# Mutations in a minibinder against a 4Fe-4S binding domain-containing protein

The target was a 4Fe-4S binding domain-containing protein from Proteinivoraceae, possibly a single domain of it, and the binder was a helical minibinder of 85 residues.

Target sequence: MNMYNDYIIKILVEEHSIDVVSFGEKSDGTKYVIAGVILPKGLRDTQNLVDVSGSYFQLFNKLRKGFAQSFSLLERYNYRCQGVSPISVKEDLRGLARIAGIGERGLNRSILHKDYGCNLLFSAFYTNAPIKPFRGKVPDYCFKCGACIEVCPGKAISQRGVSIPRCTPYSLRACQKCLDICPVGNKKEDIYERKNFDNR

Starting binder: NFLEEYFSEENLEEWREILEEELRRARGDPEAERIIREHLDLTRRIMRAKERGDMEEARRYMMRHLAFEMRNKDQIQAIYPEYLN

The predicted pose of the binder on its target:
């Protein structure tokens, strides 16, 4: 329905095989595009920082290439684009995903997508292009099953959410058990892909 | 905002409570006492700066708190679980 939404979706989804695209607007009126790629759970299980860094860079590069083509298109129409810094302390990509209607946070504090659960790596860019942002109620896919509570080695998770201080000793070593156990978005095909990563 | 969530007043109070209890339990373990004490001092400095309304100082200690955690991640992972329970 919106011409610029359609252009951006075609570039990101059809031409760059990006798995999720949505559009949001911050409270200050700033509009943005948020995109996500599937993060294989086998990748999260590895303790080898070199392998993890290389694999994450490949996923980020896919997003960067799609964004560069989107920027070229929008700038040809005299609009401005600015990538959201991944190291910015002023911006939270998960918060942008929520505002753009991708999903509510589960008990494990991750954004839960209908089809992919918490298995997405996000990137975003701001633009003054006249995109149409998501409007409506953010869907909540967490059914409060408590699997993340049971698996947490720091006992950091409750029905109220995650205690950051209790989680920190484990998260500093890349603990992701609460993400790996989450049943939302886990299909048999996704399990197969994770096993293939694990057999490396 | 990551800093605002990570260092909310509720989280800072929980940090202080946890680190104070860990420090008490770590009596007689000088390496653990040193690490836990420094972590607690950084937590308290953030809290005091926020109480004064000095958000620039608070942000400086927030960054130091994160840097301390990264530099000492192996020791924190080895030590803190023994004293959390």
């Amino acid at each position: 329905m919106n011409m610029y939404n359609d252009y951006i979706i075609k570039i990101l989804v059809e031409e760059h095989s990006i798995d999720v695209v949505s559009f949001g607007e911050k409270s200050d009126g700033t509009k943005y595009v948020i995109a996500g790629v599937i993060l294989p759970k086998g990748l999260r299980d590895t303790q080898n920082l070199v392998d993890v860094s290389g694999s994450y860079f490949q996923l980020f590069n896919k997003l960067r290439k799609g964004f560069a083509q989107s920027f070229s298109l929008l700038e040809r129409y005299n609009y401005r684009c600015q990538g959201v810094s991944p190291i910015s302390v002023k911006e939270d990509l998960r918060g942008l995903a929520r505002i753009a209607g991708i999903g509510e946070r589960g008990l494990n504090r991750s954004i839960l997508h209908k089809d992919y659960g918490c298995n997405l790596l996000f990137s975003a860019f701001y633009t003054n292009a006249p995109i149409k942002p998501f409007r409506g109620k953010v869907p909540d896919y967490c059914f409060k099953c408590g699997a993340c509570i049971e698996v947490c080695p720091g006992k950091a998770i409750s029905q109220r959410g995650v205690s950051i201080p209790r989680c920190t000793p484990y998260s500093l070593r890349a603990c992701q058990k609460c993400l790996d156990i989450c049943p939302v978005g886990n299909k048999k095909e996704d399990i197969y892909e994770r096993k293939n990563f694990d057999n490396r | 905002n990551f800093l605002e969530e990570y260092f909310s007043e509720e989280n800072l109070e929980e940090w202080r409570e946890i680190l104070e209890e860990e420090l008490r339990r770590a009596r007689g373990d000088p390496e653990a006492e040193r690490i836990i004490r420094e972590h607690l001092d950084l937590t308290r400095r953030i809290m005091r700066a926020k109480e004064r309304g000095d958000m620039e100082e608070a942000r400086r200690y927030m960054m130091r708190h994160l840097a301390f955690e990264m530099r000492n991640k192996d020791q924190i992972q080895a030590i803190y679980p023994e004293y959390l329970n």

The site centred on a helical stretch of the target, where Ile164, Pro165, Pro169, Tyr170 and Leu172 offered packing surfaces beside Arg166 and Arg173. Nearby loops contributed Val89, Lys90 and Arg109. The binder approached with helices 1, 2 and 4. All structures and binding outcomes here were computed, and none was measured. Each variant was made from the best design so far, called the parent.

1. As a result of L3A+I18E, much of the predicted affinity was lost. In the parent, binder Leu3 rested against target Val89, while Ile18 grazed target Pro165 and Arg166. The variant could not be placed reliably, so lost nonpolar packing was only an inferred cause.

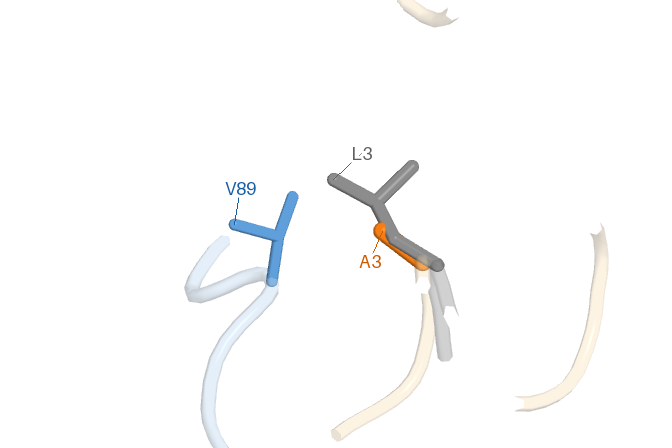
L3A overlaid on the parent's pose beside target Val89, with the old side chain gray, the new one orange and the target blue. Each close-up shows one of several predicted models, with close polar atoms joined by dashes; the discussion ignores those that don't recur across predictions.

2. The E9D+K73P+Q77E variant was predicted to bind more weakly than the parent. Binder Glu9 had no lasting contact, but Lys73 had leaned on target Leu172 and Gln77 had hydrogen-bonded to target Arg173. No dependable model emerged, though proline could well have distorted helix 4, which carried both contacts.

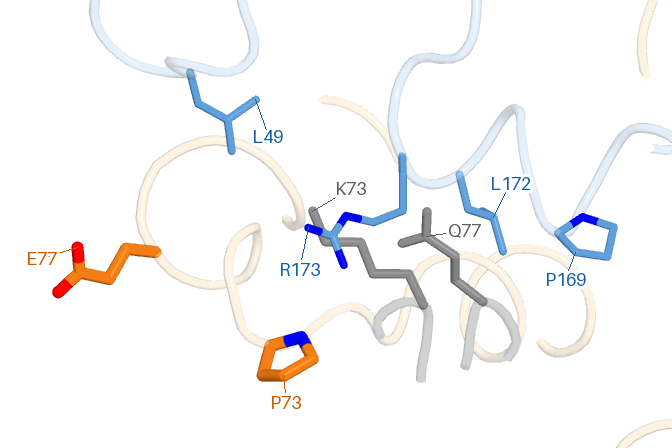
K73P+Q77E overlaid on the parent's pose, near target Leu172 and Arg173.

3. The complex with the binder bearing L3Q+K73S was modelled as looser than the parent's, and its geometry was uncertain. Polar glutamine may have suited target Val89 less well than leucine, and serine was perhaps too short to reach target Leu172.

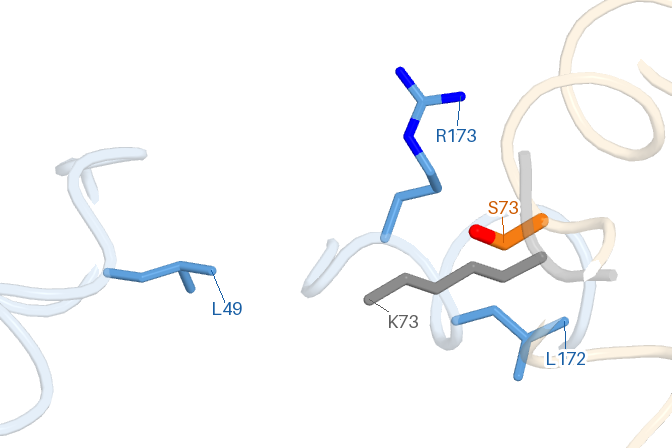
K73S with target Leu49, Leu172 and Arg173.

4. With K73M+D74Q+L84W, computed affinity fell sharply and no clear binding mode remained. Neutral glutamine could not reproduce the salt bridge from binder Asp74 to target Arg173. Methionine also removed a charge beside target Leu172, and tryptophan added bulk where binder Leu84 had brushed target Arg166 and Pro169. Any of these could have contributed.

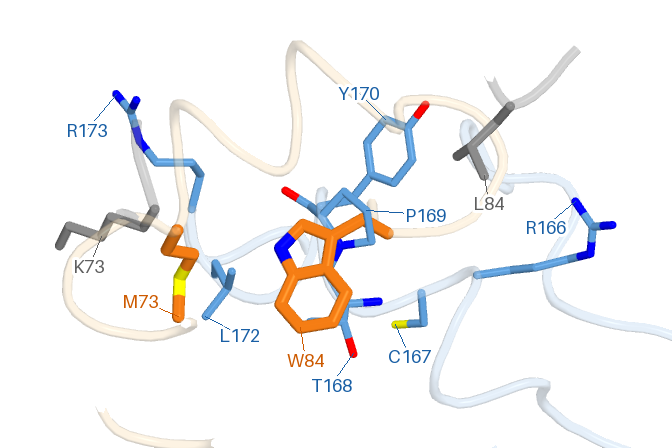
K73M+L84W overlaid on the parent's pose, with target Arg166, Pro169 and Leu172.

5. The I18F+E69D variant was a weaker binder than the parent in the prediction, with no trustworthy pose. A phenyl ring might have crowded target Pro165 and Arg166, while shortening binder Glu69 might have drawn it away from target Leu172.

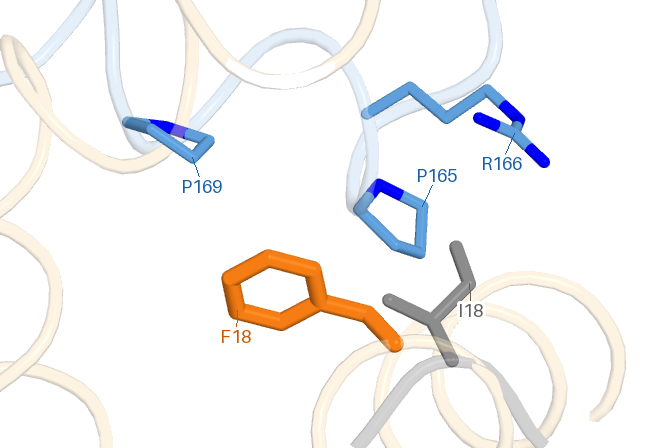
I18F overlaid on the parent's pose, near target Pro165, Arg166 and Pro169.

6. The binder bearing N1Y+K73L+D74L was expected to form a far looser complex. The original residues had met target Lys90, Leu172 and Arg173, respectively, and the new contacts could not be established. Leucine might seem a natural partner for target Leu172, but a more hydrophobic helix 4 was not enough in this combination.

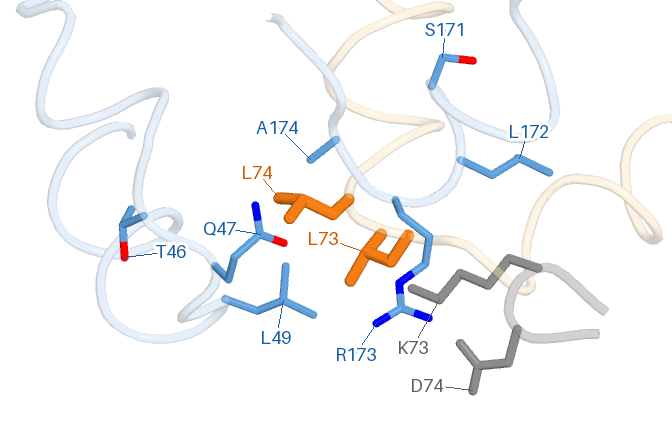
K73L+D74L overlaid on the parent's pose, near target Leu49, Leu172 and Arg173.

7. Following L3S+K73Y+P81G, predicted affinity dropped steeply, and the binder had no settled position. The mutations altered its packing partners for target Val89, Leu172 and Tyr170 at once. Serine and glycine presumably left less surface to bury at both ends of the interface.

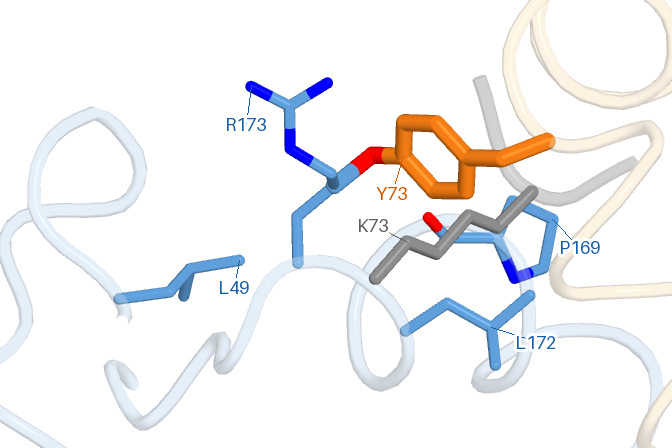
K73Y with target Leu49, Pro169, Leu172 and Arg173.

8. The N11M+K73V variant was computed to bind less well than the parent, again without a reliable structure. Binder Asn11 had only skimmed target Ile164 and Pro165. Valine, short and branched, may have been a poor substitute for the long lysine chain against target Leu172, although the methionine could not be excluded as the cause.

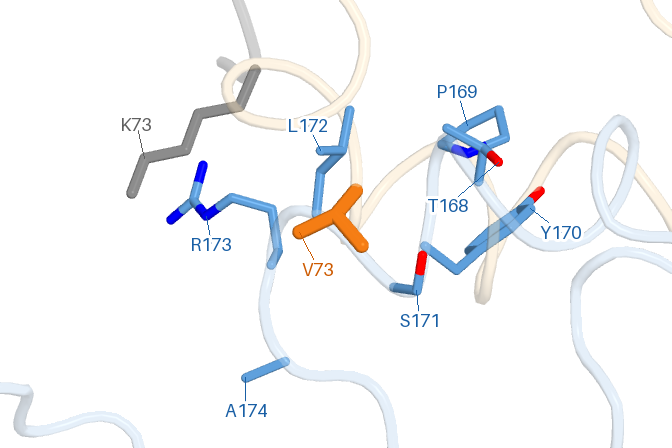
K73V overlaid on the parent's pose, beside target Pro169, Leu172 and Arg173.

9. The complex carrying W15I+Q77D+Y80M was predicted to be much looser, and its arrangement was unresolved. Binder Trp15 had covered target Pro165 and Thr168, Gln77 had engaged target Arg173, and Tyr80 had lain against target Pro169. Aromatic faces pack well on proline, so losing the tryptophan ring was one plausible cost.

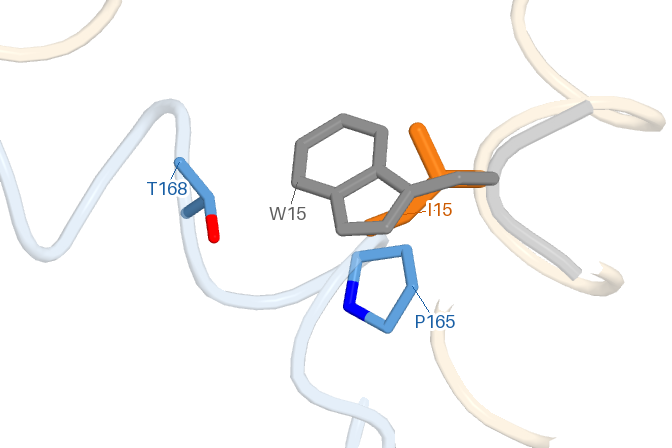
W15I overlaid on the parent's pose, with target Pro165 and Thr168.

10. As a result of K73R+Q77V, predicted affinity was gained, and this variant became the parent. Binder Arg73 kept the contact with target Leu172 and, like lysine, was long and positively charged. Val77 gave up glutamine's hydrogen bond to target Arg173 but packed against both that residue and Leu172. Binder Asp74 no longer held its salt bridge, so better packing may have outweighed the lost polar contacts. Neither mutation could be credited alone.

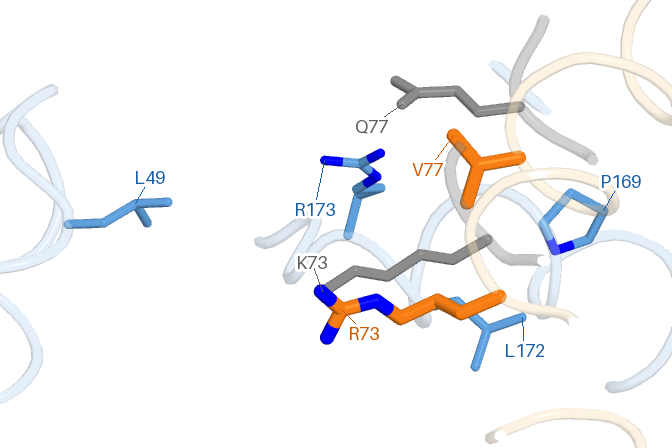
K73R+Q77V with target Leu49, Pro169, Leu172 and Arg173.

11. The D74E+V77H+Y80A variant was predicted to be a stronger binder than the parent and was carried forward. Binder Glu74, one methylene longer than aspartate, restored the salt bridge to target Arg173. His77 gave up valine's contact with target Leu172, but lay against Tyr170 and Arg173 and hydrogen-bonded to the latter. Ala80 touched target Tyr170 as well as Pro169, perhaps because a small side chain let the helix settle closer. Elsewhere, binder Asn11 met target Pro165 and Glu14 paired with target Arg166, while Pro81 slipped away from target Tyr170.

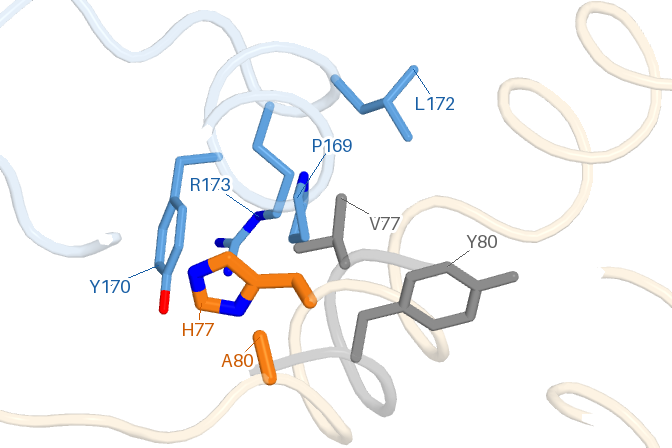
V77H+Y80A with target Pro169, Tyr170, Leu172 and Arg173.

12. The complex with the binder bearing I18V+R73F was modelled as far looser, with no credible pose. Binder Ile18 had by now settled against target Pro165, and valine may have trimmed that contact. Phenylalanine at binder position 73 once more removed a long, basic side chain from beside target Leu172.

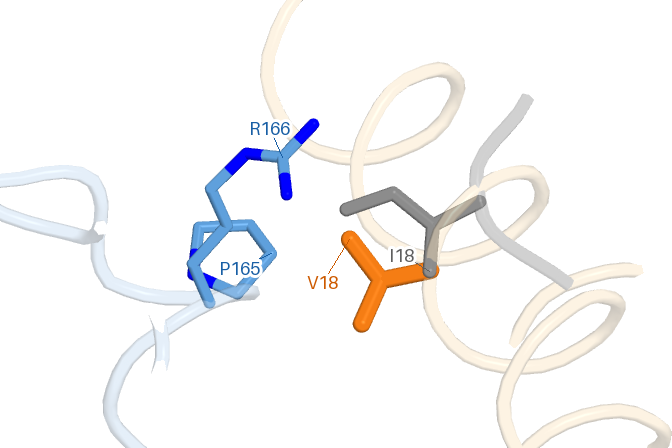
I18V with target Pro165 and Arg166.

13. With R59E+P81E, computed affinity rose, and both mutations were kept. Binder Arg59 had made no stable contact, whereas Glu59 formed a salt bridge with target Lys90. Glu81 packed against target Tyr170 and hydrogen-bonded to it, where proline had scarcely reached. Binder His77 also picked up target Pro169, and Asn85 met target Gly154 and hydrogen-bonded to Tyr170. The gain could have come from the charge pairing, the better engagement of the tyrosine, or both.

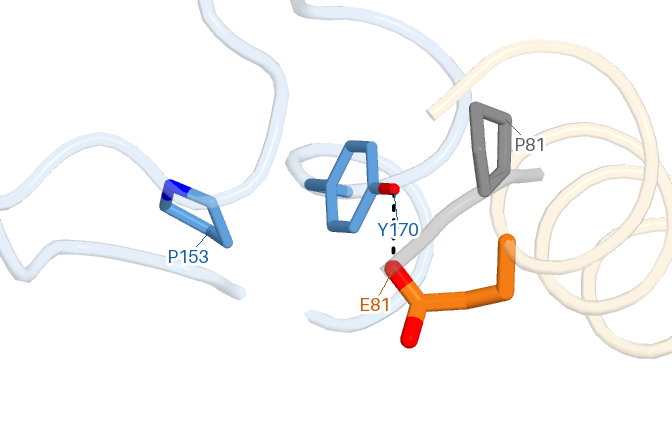
P81E with target Pro153 and Tyr170.

14. The E14F+R73Y+E74W variant was expected to bind far more weakly than the parent and could not be positioned with confidence. Binder Glu14 had hydrogen-bonded to target Ser163, touched Pro165 and paired with Arg166, while binder Arg73 and Glu74 had engaged target Leu172 and Arg173. Aromatic rings could supply neither salt bridge, which probably contributed to the loss.

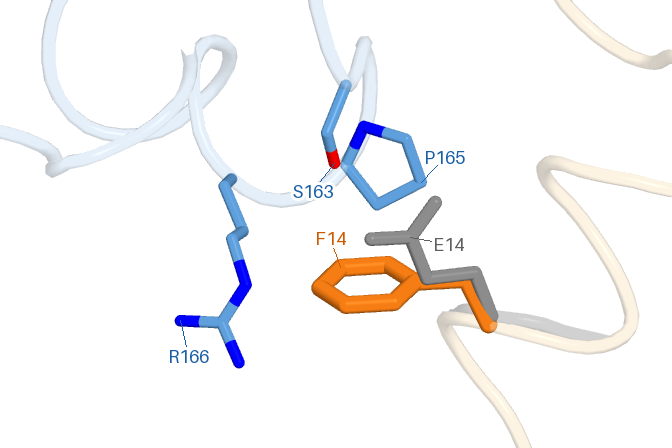
E14F overlaid on the parent's pose, with target Ser163, Pro165 and Arg166.

15. The complex carrying W15F+D41S was predicted to be about as tight as the parent's, so the parent stayed. Binder Phe15 covered target Pro165 and Thr168 as tryptophan had, suggesting that a smaller ring sufficed. Binder position 41, on helix 3, made no persistent target contact with either side chain.

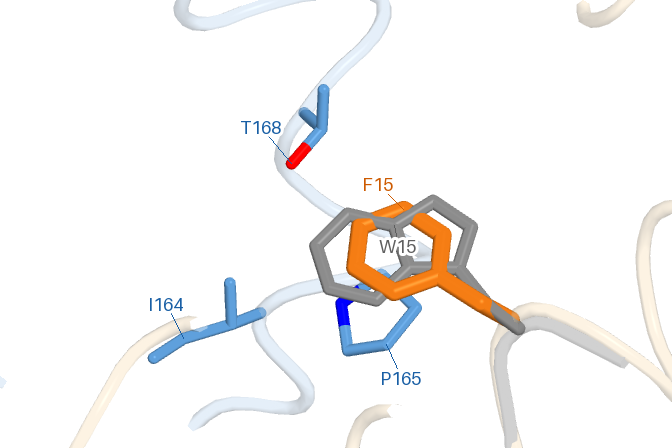
W15F with target Ile164, Pro165 and Thr168.

16. As a result of W15F+I76V, predicted affinity was essentially neither gained nor lost, and neither mutation was kept. Binder Phe15 held target Pro165 but this time missed Thr168. Val76 retained isoleucine's contacts with target Pro169 and Leu172, so both positions seemed to tolerate a modest reduction in size.

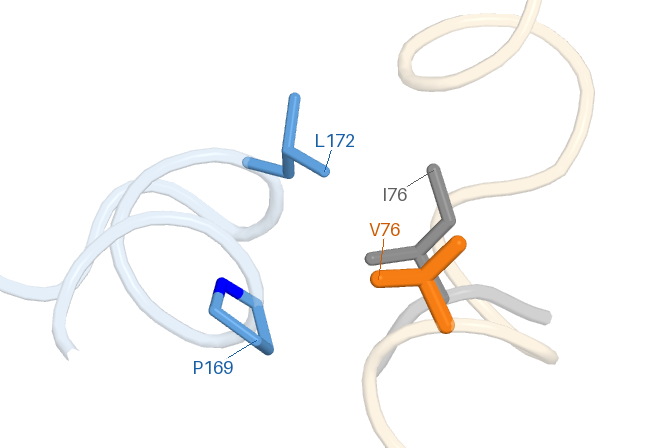
I76V with target Pro169 and Leu172.

The best design was variant 13, which differed from the start by R59E+K73R+D74E+Q77H+Y80A+P81E, all on helix 4. It was predicted to bind far better than the starting binder, with a confidently modelled interface.

Final binder: NFLEEYFSEENLEEWREILEEELRRARGDPEAERIIREHLDLTRRIMRAKERGDMEEAERYMMRHLAFEMRNREQIHAIAEEYLN

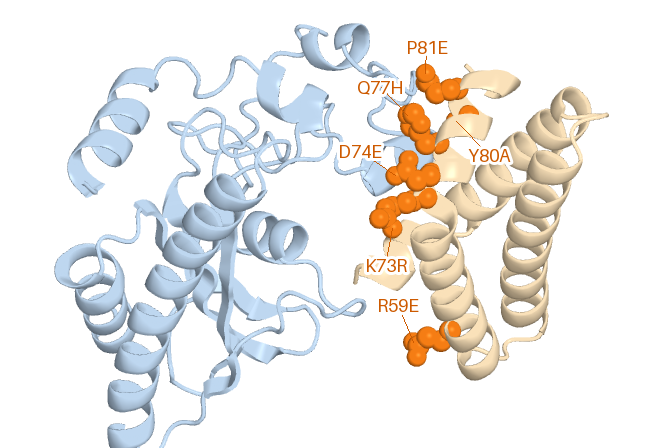
The whole final complex, with the target pale blue, the binder pale orange and the side chains that differ from the start as orange spheres.

The predictions favored a binder that packed along the target's helical stretch and answered the surrounding basic residues with acids. The packing came from an aromatic ring at binder position 15 and isoleucine at 18 against target Pro165, isoleucine or valine at 76 against Pro169 and Leu172, and a long basic side chain at 73 beside Leu172. Histidine at 77, alanine at 80 and glutamate at 81 together surrounded target Tyr170, while binder Leu3 held target Val89. Glutamates at binder positions 14, 59 and 74 paired with target Arg166, Lys90 and Arg173. Binder Glu5 and Tyr6 also engaged the target, at Arg109 and Thr168 among others, but were never varied.

The predictions disfavored variants that put an uncharged residue at binder position 73, replaced Leu3 or Ile18, lost the ring at 15, or removed the acid at 14 or 74. Because every variant carried several mutations, these preferences remained inferences from combinations.